# Side-chain changes in a minibinder against an Aphanomyces astaci formyl transferase C-terminal domain-containing protein

Target sequence, possibly one domain of the protein: MNMQMWRAVGETVGVMCAFASKSVMLIEMHVPSVADVAAMETHMATWTSPPRLDQVDAGSFFYDRFYNALWVRTADTKWVVVTKVQPAGRKVFTPADFANQNKLHPRTQYEFDAVLKE

Starting minibinder, 87 residues: MSEKLRKLRFKRDSIEFILRLMGYMKMDMKDVAKEMAEGSKEDEKEANKIIDGFFAKSERELRRELKEAKREVEEQEEIDEEEEEEQ

Modelled complex:
Amino acid sequence: MNMQMWRAVGETVGVMCAFASKSVMLIEMHVPSVADVAAMETHMATWTSPPRLDQVDAGSFFYDRFYNALWVRTADTKWVVVTKVQPAGRKVFTPADFANQNKLHPRTQYEFDAVLKE
Amino acid sequence: MSEKLRKLRFKRDSIEFILRLMGYMKMDMKDVAKEMAEGSKEDEKEANKIIDGFFAKSERELRRELKEAKREVEEQEEIDEEEEEEQ
Repeated sequence: MNMQMWRAVGETVGVMCAFASKSVMLIEMHVPSVADVAAMETHMATWTSPPRLDQVDAGSFFYDRFYNALWVRTADTKWVVVTKVQPAGRKVFTPADFANQNKLHPRTQYEFDAVLKE
Repeated sequence: MSEKLRKLRFKRDSIEFILRLMGYMKMDMKDVAKEMAEGSKEDEKEANKIIDGFFAKSERELRRELKEAKREVEEQEEIDEEEEEEQ
């Protein structure tokens, strides 16, 4: 998935990607503040197996259970915070709904994939 | 940007950082408390009440300070912007 497209799509068209071989549209997102990034990365450093932030590839994501968000890595080693998603054929989900549907655990690294279109 | 504005922004950002991190740490404490309760919902509820009480006053005070810090930043941004227009 091309993380640069996420910054270019801002208003009426979501970002299309895939997870678990199903299409998902990322509907609402924002760039987290410096303070929010510092807090999340400080929290990550306390995990049993902290991610190596210089090795987290673009499109990788973590579920933030406390603030109900998906933290998605960008190509420039920064973050985008996704707050609404829409799996194909379904209503709009919050990150908590998405995490429940896909049994996502906090502190686990997951990957969005590119949509396979010919 | 003036040195005063830089310091005010740092203060605002520091308070915001602390408040946000407290949220993550409180959640972690409650996860440990759930394990310590060993399935007792009564014990888990008691532990959660204690954890919430530990942070309550500090969170309330920091949220008040954050609101004031944001106002100070906004005021100084207006001052700096006006001075730049005069030069």

The site on the target has two parts. A helix presents the small side chains of A35, A38, A39 and T42 alongside D36, M40 and H43. A neighboring strand and loops supply charged D64, R65 and R107 and aromatic F66 and Y67.

The binder meets this site with its first helix. Binder E16, F17, L21 and M25 lie along the target helix, R20, Y24 and D28 reach both parts, and M27 and D31 face the loops. All structures and binding effects described here come from computation rather than experiment. Each design is made from, and compared with, the best one so far, called the incumbent.

## D13N+F17I

D13N+F17I lowers predicted affinity. Binder F17 covers target A35, A38 and A39, whereas the shorter isoleucine reaches only A35 and A38, leaving A39 to binder L21. Binder E16 also loses target A35, and binder D28 its hydrogen bond to target H43. Position 13 stays peripheral. Poorer coverage of the alanines is a plausible cause, although neither change is isolated.

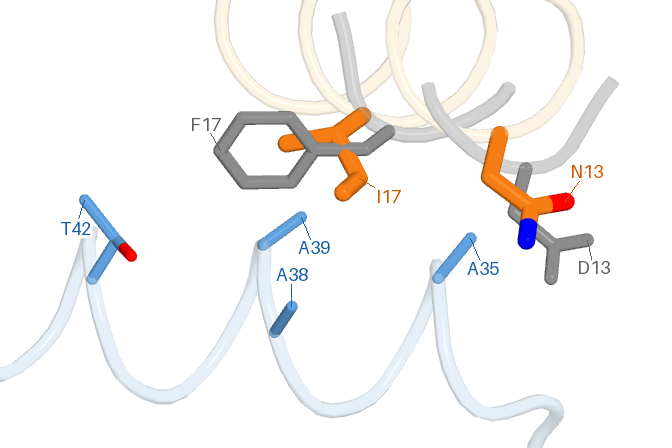
Binder F17I and D13N near target A35, A38 and A39, with old side chains in gray, new ones in orange and target residues in blue. Here and below, any dashes link polar atoms that lie close in one sampled model; the description keeps to bonds found in a majority of the models.

## L21M+Y24M+D28S+D31G

With L21M+Y24M+D28S+D31G, the modelled interaction gets much weaker, and the binder cannot be placed reliably. In the incumbent, binder Y24 nestles among target A39, M40, H43 and Y67 and hydrogen-bonds to D64, while binder D28 and D31 pair with target R107 and R65. The ring, its hydroxyl and both charges disappear together, so their contributions cannot be separated.

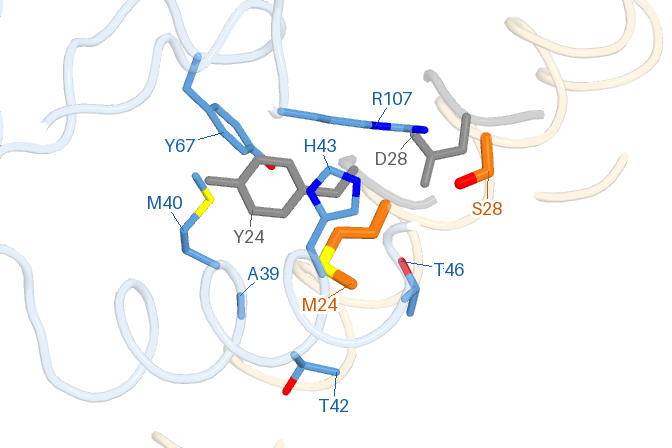
Binder Y24M and D28S, laid onto the earlier pose, near target A39, M40, H43, Y67 and R107.

## S58P+E78A

Predicted affinity is essentially unchanged by S58P+E78A. Both positions belong to the binder's second helix and form no lasting contact with the target before or after. Proline usually disturbs a helix, but no net cost appears here. The starting design remains the incumbent.

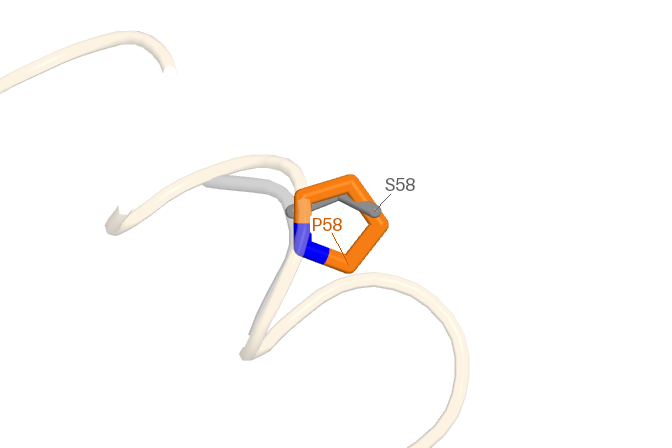
Binder S58P, with no target residue close enough to draw.

## E16W+F17N+R20E+Y24F

E16W+F17N+R20E+Y24F underperforms heavily in silico. The binder adopts a different pose: W16 takes over target A39, M40 and H43, N17 hydrogen-bonds to target T46 and R107, and F24 moves to target H105, P106 and R107. Binder R20 normally forms a salt bridge with target D36, but E20 pairs with target R107. The charge reversal may help displace the helix, and the new contacts evidently do not compensate.

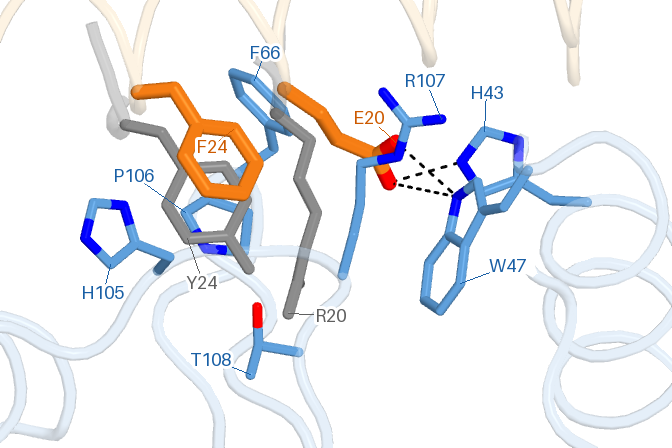
Binder R20E and Y24F near target H43, W47, P106 and R107, with the old binder laid onto the new pose.

## Y24F+D28E

The modelled interaction weakens with Y24F+D28E. Binder F24 keeps the same neighbors as tyrosine but lacks the hydroxyl that bonds to target D64. The longer binder E28 retains the salt bridge to target R107 and rests against H43 without hydrogen-bonding to it. Because the packing survives, the result suggests that precise polar contacts matter, though either change could be responsible.

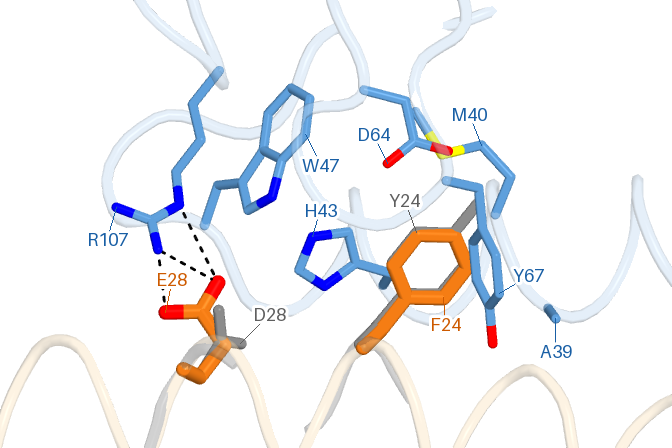
Binder Y24F and D28E among target H43, D64, Y67 and R107.

## D13N+E16M+Y24L+M27F

Predicted affinity is far lower for D13N+E16M+Y24L+M27F, and no dependable binding arrangement emerges. Leucine at binder position 24 offers neither a flat ring nor a donor for target D64. Phenylalanine may also fit against target R65 and F66 less easily than the flexible binder M27. Both explanations are inferences from the incumbent's contacts.

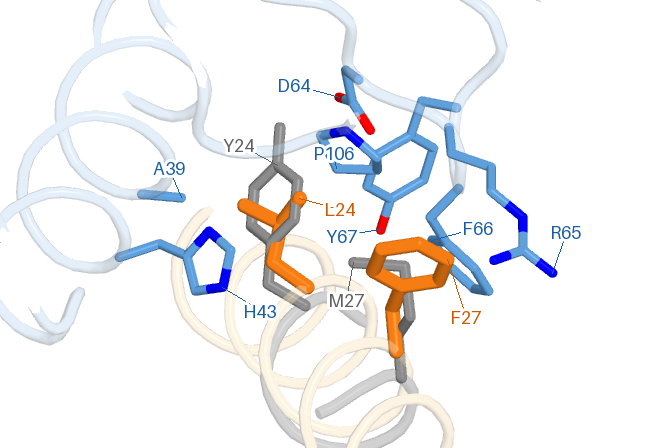
Binder Y24L and M27F with target H43, D64, R65, F66 and Y67.

## L21M+D28T

L21M+D28T underperforms the incumbent in silico. Binder M21 adds target A39 to its contact with T42, and binder M27 gains target H43. Short, neutral T28, however, only grazes target H43 and R107, giving up the hydrogen bond and salt bridge of aspartate. The extra nonpolar contact seems unable to replace those interactions.

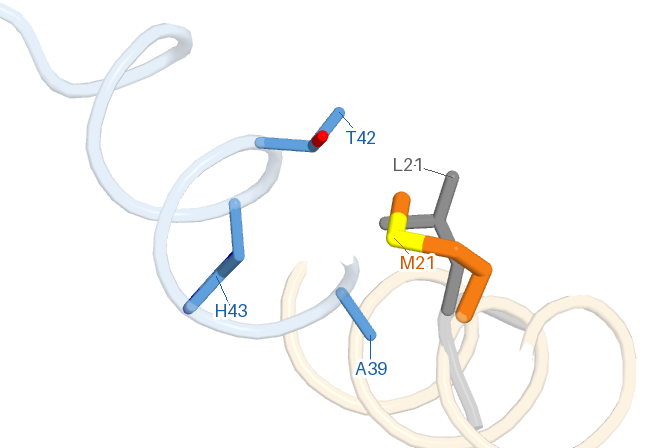
Binder L21M beside target A39, T42 and H43.

## L21Y+Y24F+M25N+D31R

L21Y+Y24F+M25N+D31R makes the modelled interaction far weaker and leaves the pose uncertain. Binder D31 pairs with target R65 in the incumbent, so arginine here could turn attraction into repulsion. The design also removes the hydroxyl directed at target D64, adds bulk beside T42 and replaces the methionine against H43. Any of these may contribute.

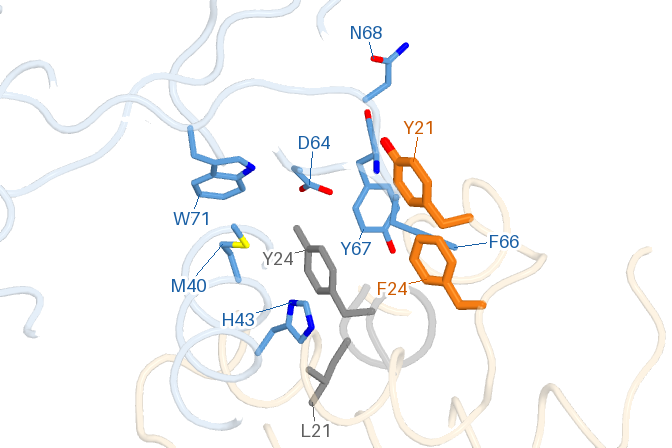
Binder Y24F and L21Y, laid onto the earlier pose, near target M40, H43, D64 and Y67.

## F17M+R20N+L21R+M27P

A large drop in predicted affinity follows F17M+R20N+L21R+M27P. With no trustworthy pose, the chemistry offers only possibilities. Binder N20 cannot form a salt bridge with target D36, binder R21 brings charge where leucine meets target T42, and binder P27 may distort the very helix that carries the interface.

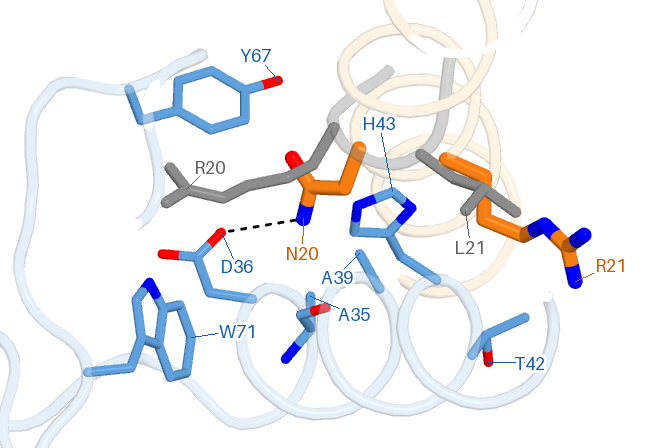
Binder R20N and L21R with target D36, A39, T42 and Y67.

## K7R+E16Q+D43L+S58P

K7R+E16Q+D43L+S58P raises predicted affinity and becomes the incumbent, with all four changes carried forward. Binder Q16 still lies against target A35 and adds a hydrogen bond to D36. Replacing a carboxylate with an amide plausibly relieves repulsion from that aspartate while supplying a donor. Binder positions 7, 43 and 58 have no persistent target contacts, which makes E16Q the likeliest contributor, although it is not tested alone.

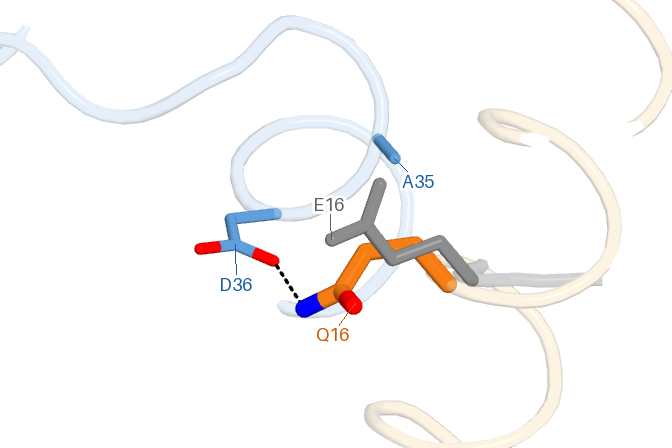
Binder E16Q beside target A35 and D36.

## E82A+E85A

E82A+E85A performs on a par with the incumbent in silico and is not retained. These positions lie near the end of the binder's second helix, where neither glutamate nor alanine engages the target. Removing negative charge here appears to matter little.

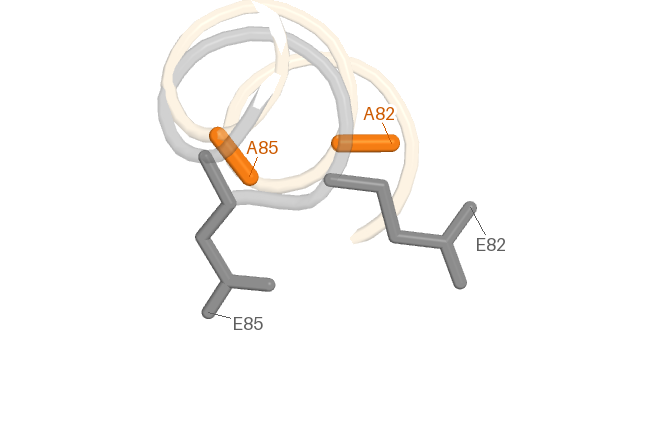
Binder E82A and E85A, with no target residue near enough to show.

## F17L+R20K

Predicted affinity is lower with F17L+R20K. Binder K20 preserves the salt bridge to target D36 and the contacts with A39 and Y67, but loses arginine's close packing against D36. Binder L17 no longer reaches target A35. Nearby, binder L21 gains target A39 and binder D28 loses its hydrogen bond to target H43. Conserving charge and hydrophobicity is apparently insufficient, which suggests that shape also counts.

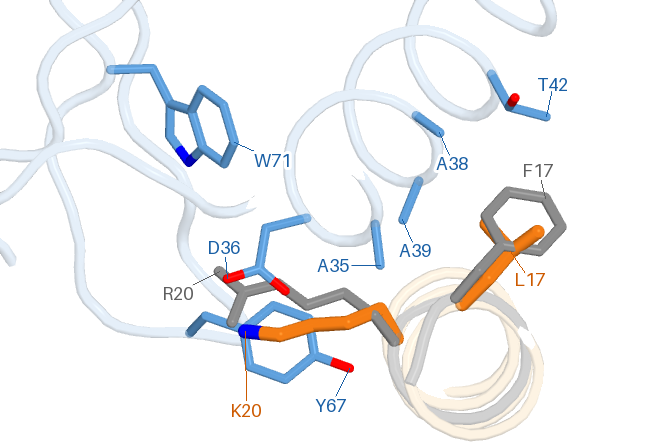
Binder R20K and F17L near target A35, D36, A38, A39 and Y67.

## Y24W+D31L

The modelled interaction gets much weaker with Y24W+D31L. Binder W24 keeps tyrosine's partners, including a hydrogen bond to target D64. Binder D31, which bridges both target R65 and R107 in this incumbent, becomes a leucine that holds neither. Binder F17 also loses target A35, and binder M27 loses target R65. The missing salt bridges are a likely cost, but the larger ring may also disturb how the helix sits.

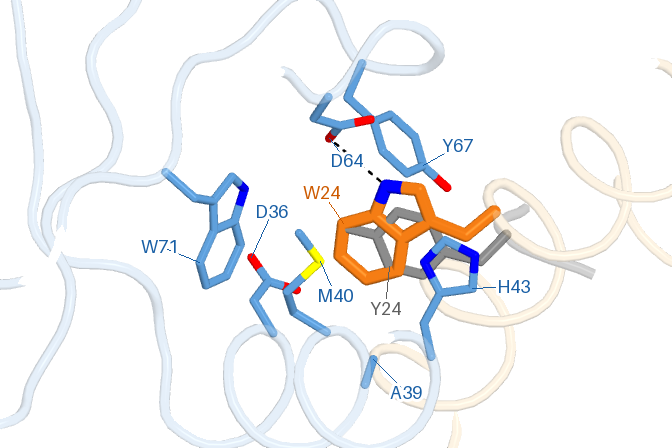
Binder Y24W among target A39, M40, H43, D64 and Y67.

## L19I+Y24Q

In silico, L19I+Y24Q underperforms by a wide margin, and the binder's placement becomes unreliable. Binder L19 only brushes target Y67, so the loss of the central Y24 is the more probable cause. Glutamine can donate a hydrogen bond but has no aromatic surface to set against target M40, H43 and Y67.

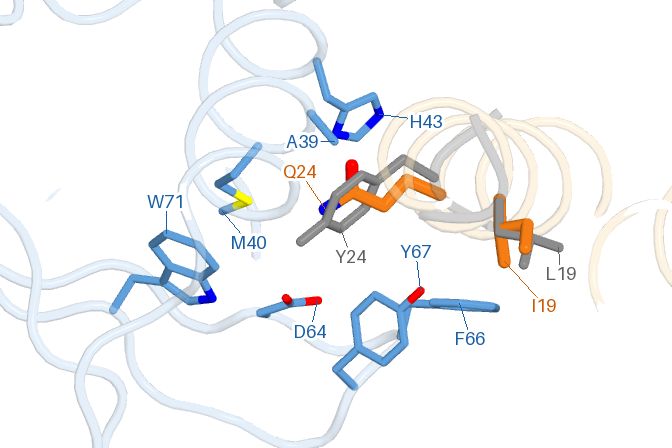
Binder Y24Q and L19I with target M40, H43, D64 and Y67.

## Q16N+F17Y+R20I+L21F

Q16N+F17Y+R20I+L21F gives a weaker modelled interaction. Binder Y17 still covers the target alanines, and binder F21 reaches target H43 as well as T42. Binder I20 keeps arginine's packing partners and the backbone hydrogen bond to target Y67. Target D36, however, loses both its salt bridge from binder position 20 and its hydrogen bond from position 16, which may explain the decline.

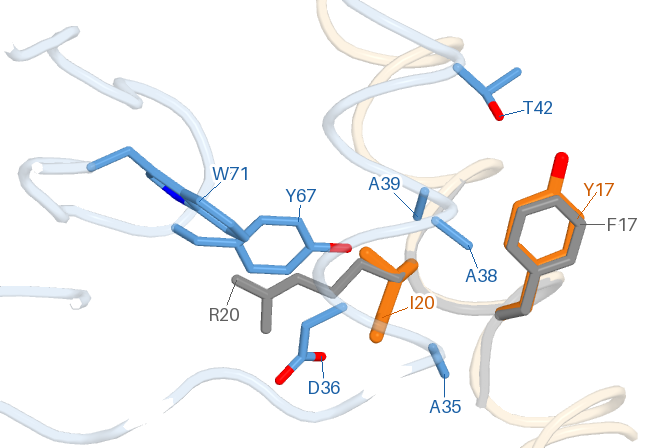
Binder R20I and F17Y near target A35, D36, A38, A39 and Y67.

## G23E+Y24I

For G23E+Y24I, predicted affinity falls steeply and no credible pose is found. Binder G23 sits at the edge of target F66 and Y67, where glutamate would add bulk and charge. Branched isoleucine at binder position 24 cannot reproduce tyrosine's ring or its bond to target D64. Either change could unsettle the interface.

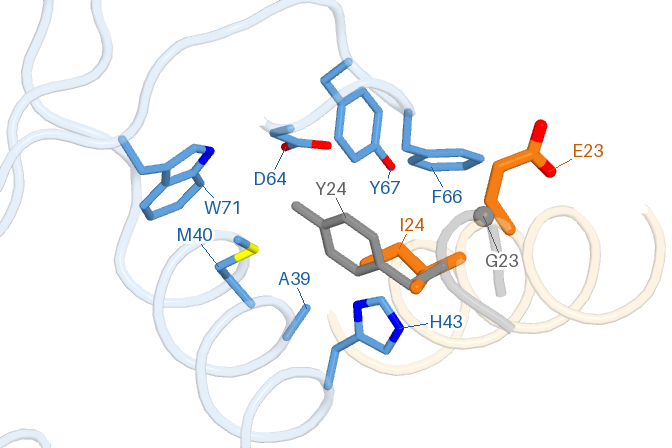
Binder Y24I and G23E with target H43, D64, F66 and Y67.

## F17L+L19R

F17L+L19R leaves predicted affinity about level, and the incumbent stays. Binder R19, like leucine, only skims target Y67. As in F17L+R20K, binder L17 loses target A35, binder L21 gains target A39, and binder D28 stops hydrogen-bonding to target H43. These shifts therefore seem tolerable, pointing to R20K as the earlier liability, unless L19R compensates here.

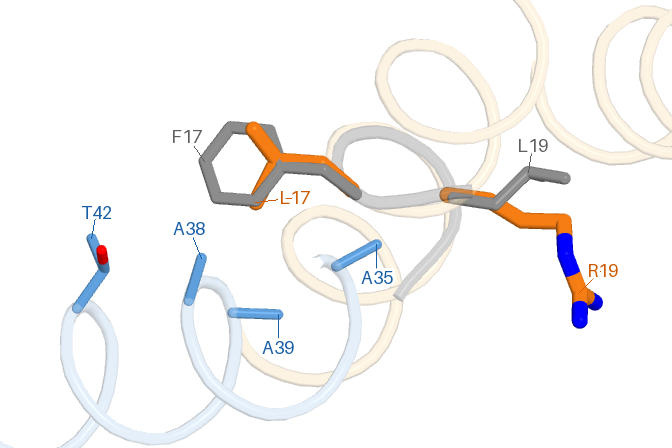
Binder F17L and L19R with target A35, A38, A39 and T42.

## I50S+E74A

I50S+E74A outperforms the incumbent in silico, and both changes are kept. The two positions lie in the binder's second helix and make no sustained contact with the target in either design. The contacts do not explain the gain.

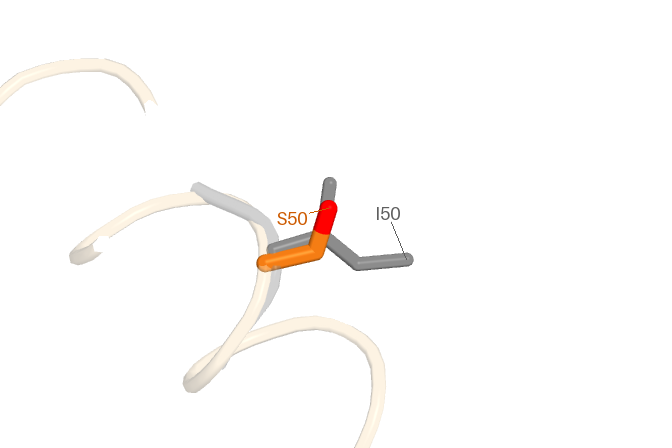
Binder I50S, with no target residue within drawing range.

## K7R+E16Q+D43L+I50S+S58P+E74A

Best design overall: MSEKLRRLRFKRDSIQFILRLMGYMKMDMKDVAKEMAEGSKELEKEANKSIDGFFAKPERELRRELKEAKREVAEQEEIDEEEEEEQ

Its predicted affinity is far higher than that of the starting design, and its interface is modelled with confidence. Of the six changes, only E16Q sits directly at the interface. The unchanged binder K26 also rests against target F66 in this complex.

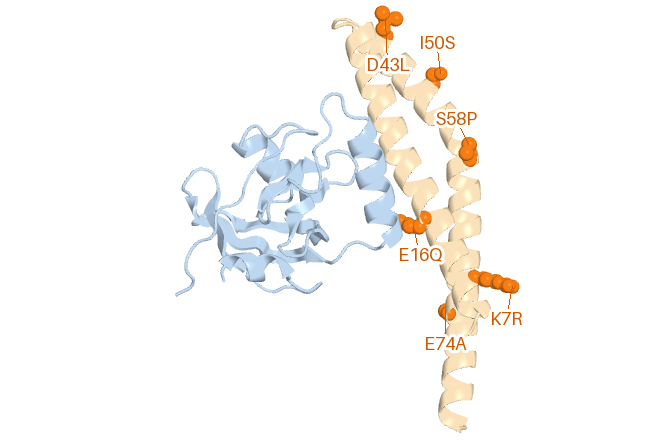
The final complex, with the target in pale blue, the binder in pale orange and side chains that differ from the start as orange spheres.

## What the target wants from a binder

The predictions favor a helix with tyrosine at binder position 24, its ring among target A39, M40, H43 and Y67 and its hydroxyl bonded to D64. Every design replacing it underperforms in silico, although each carries other changes too.

Around that center, they favor complementary polar groups. Binder R20 and a neutral donor, Q16, suit target D36, while binder aspartates 28 and 31 suit target R107 and R65. Nonpolar side chains complete the face: binder F17 over the target alanines, L21 against target T42, and M27 against target R65 and F66. Position 17 appears to tolerate leucine, and the hydrogen bond from binder D28 to target H43 seems dispensable.

The predictions argue against removing or reversing the charges at binder positions 20, 28 and 31, and against trading their salt bridges for extra hydrophobic contact. The second helix accepts varied changes, and some accompany higher predicted affinity for reasons the interface does not reveal.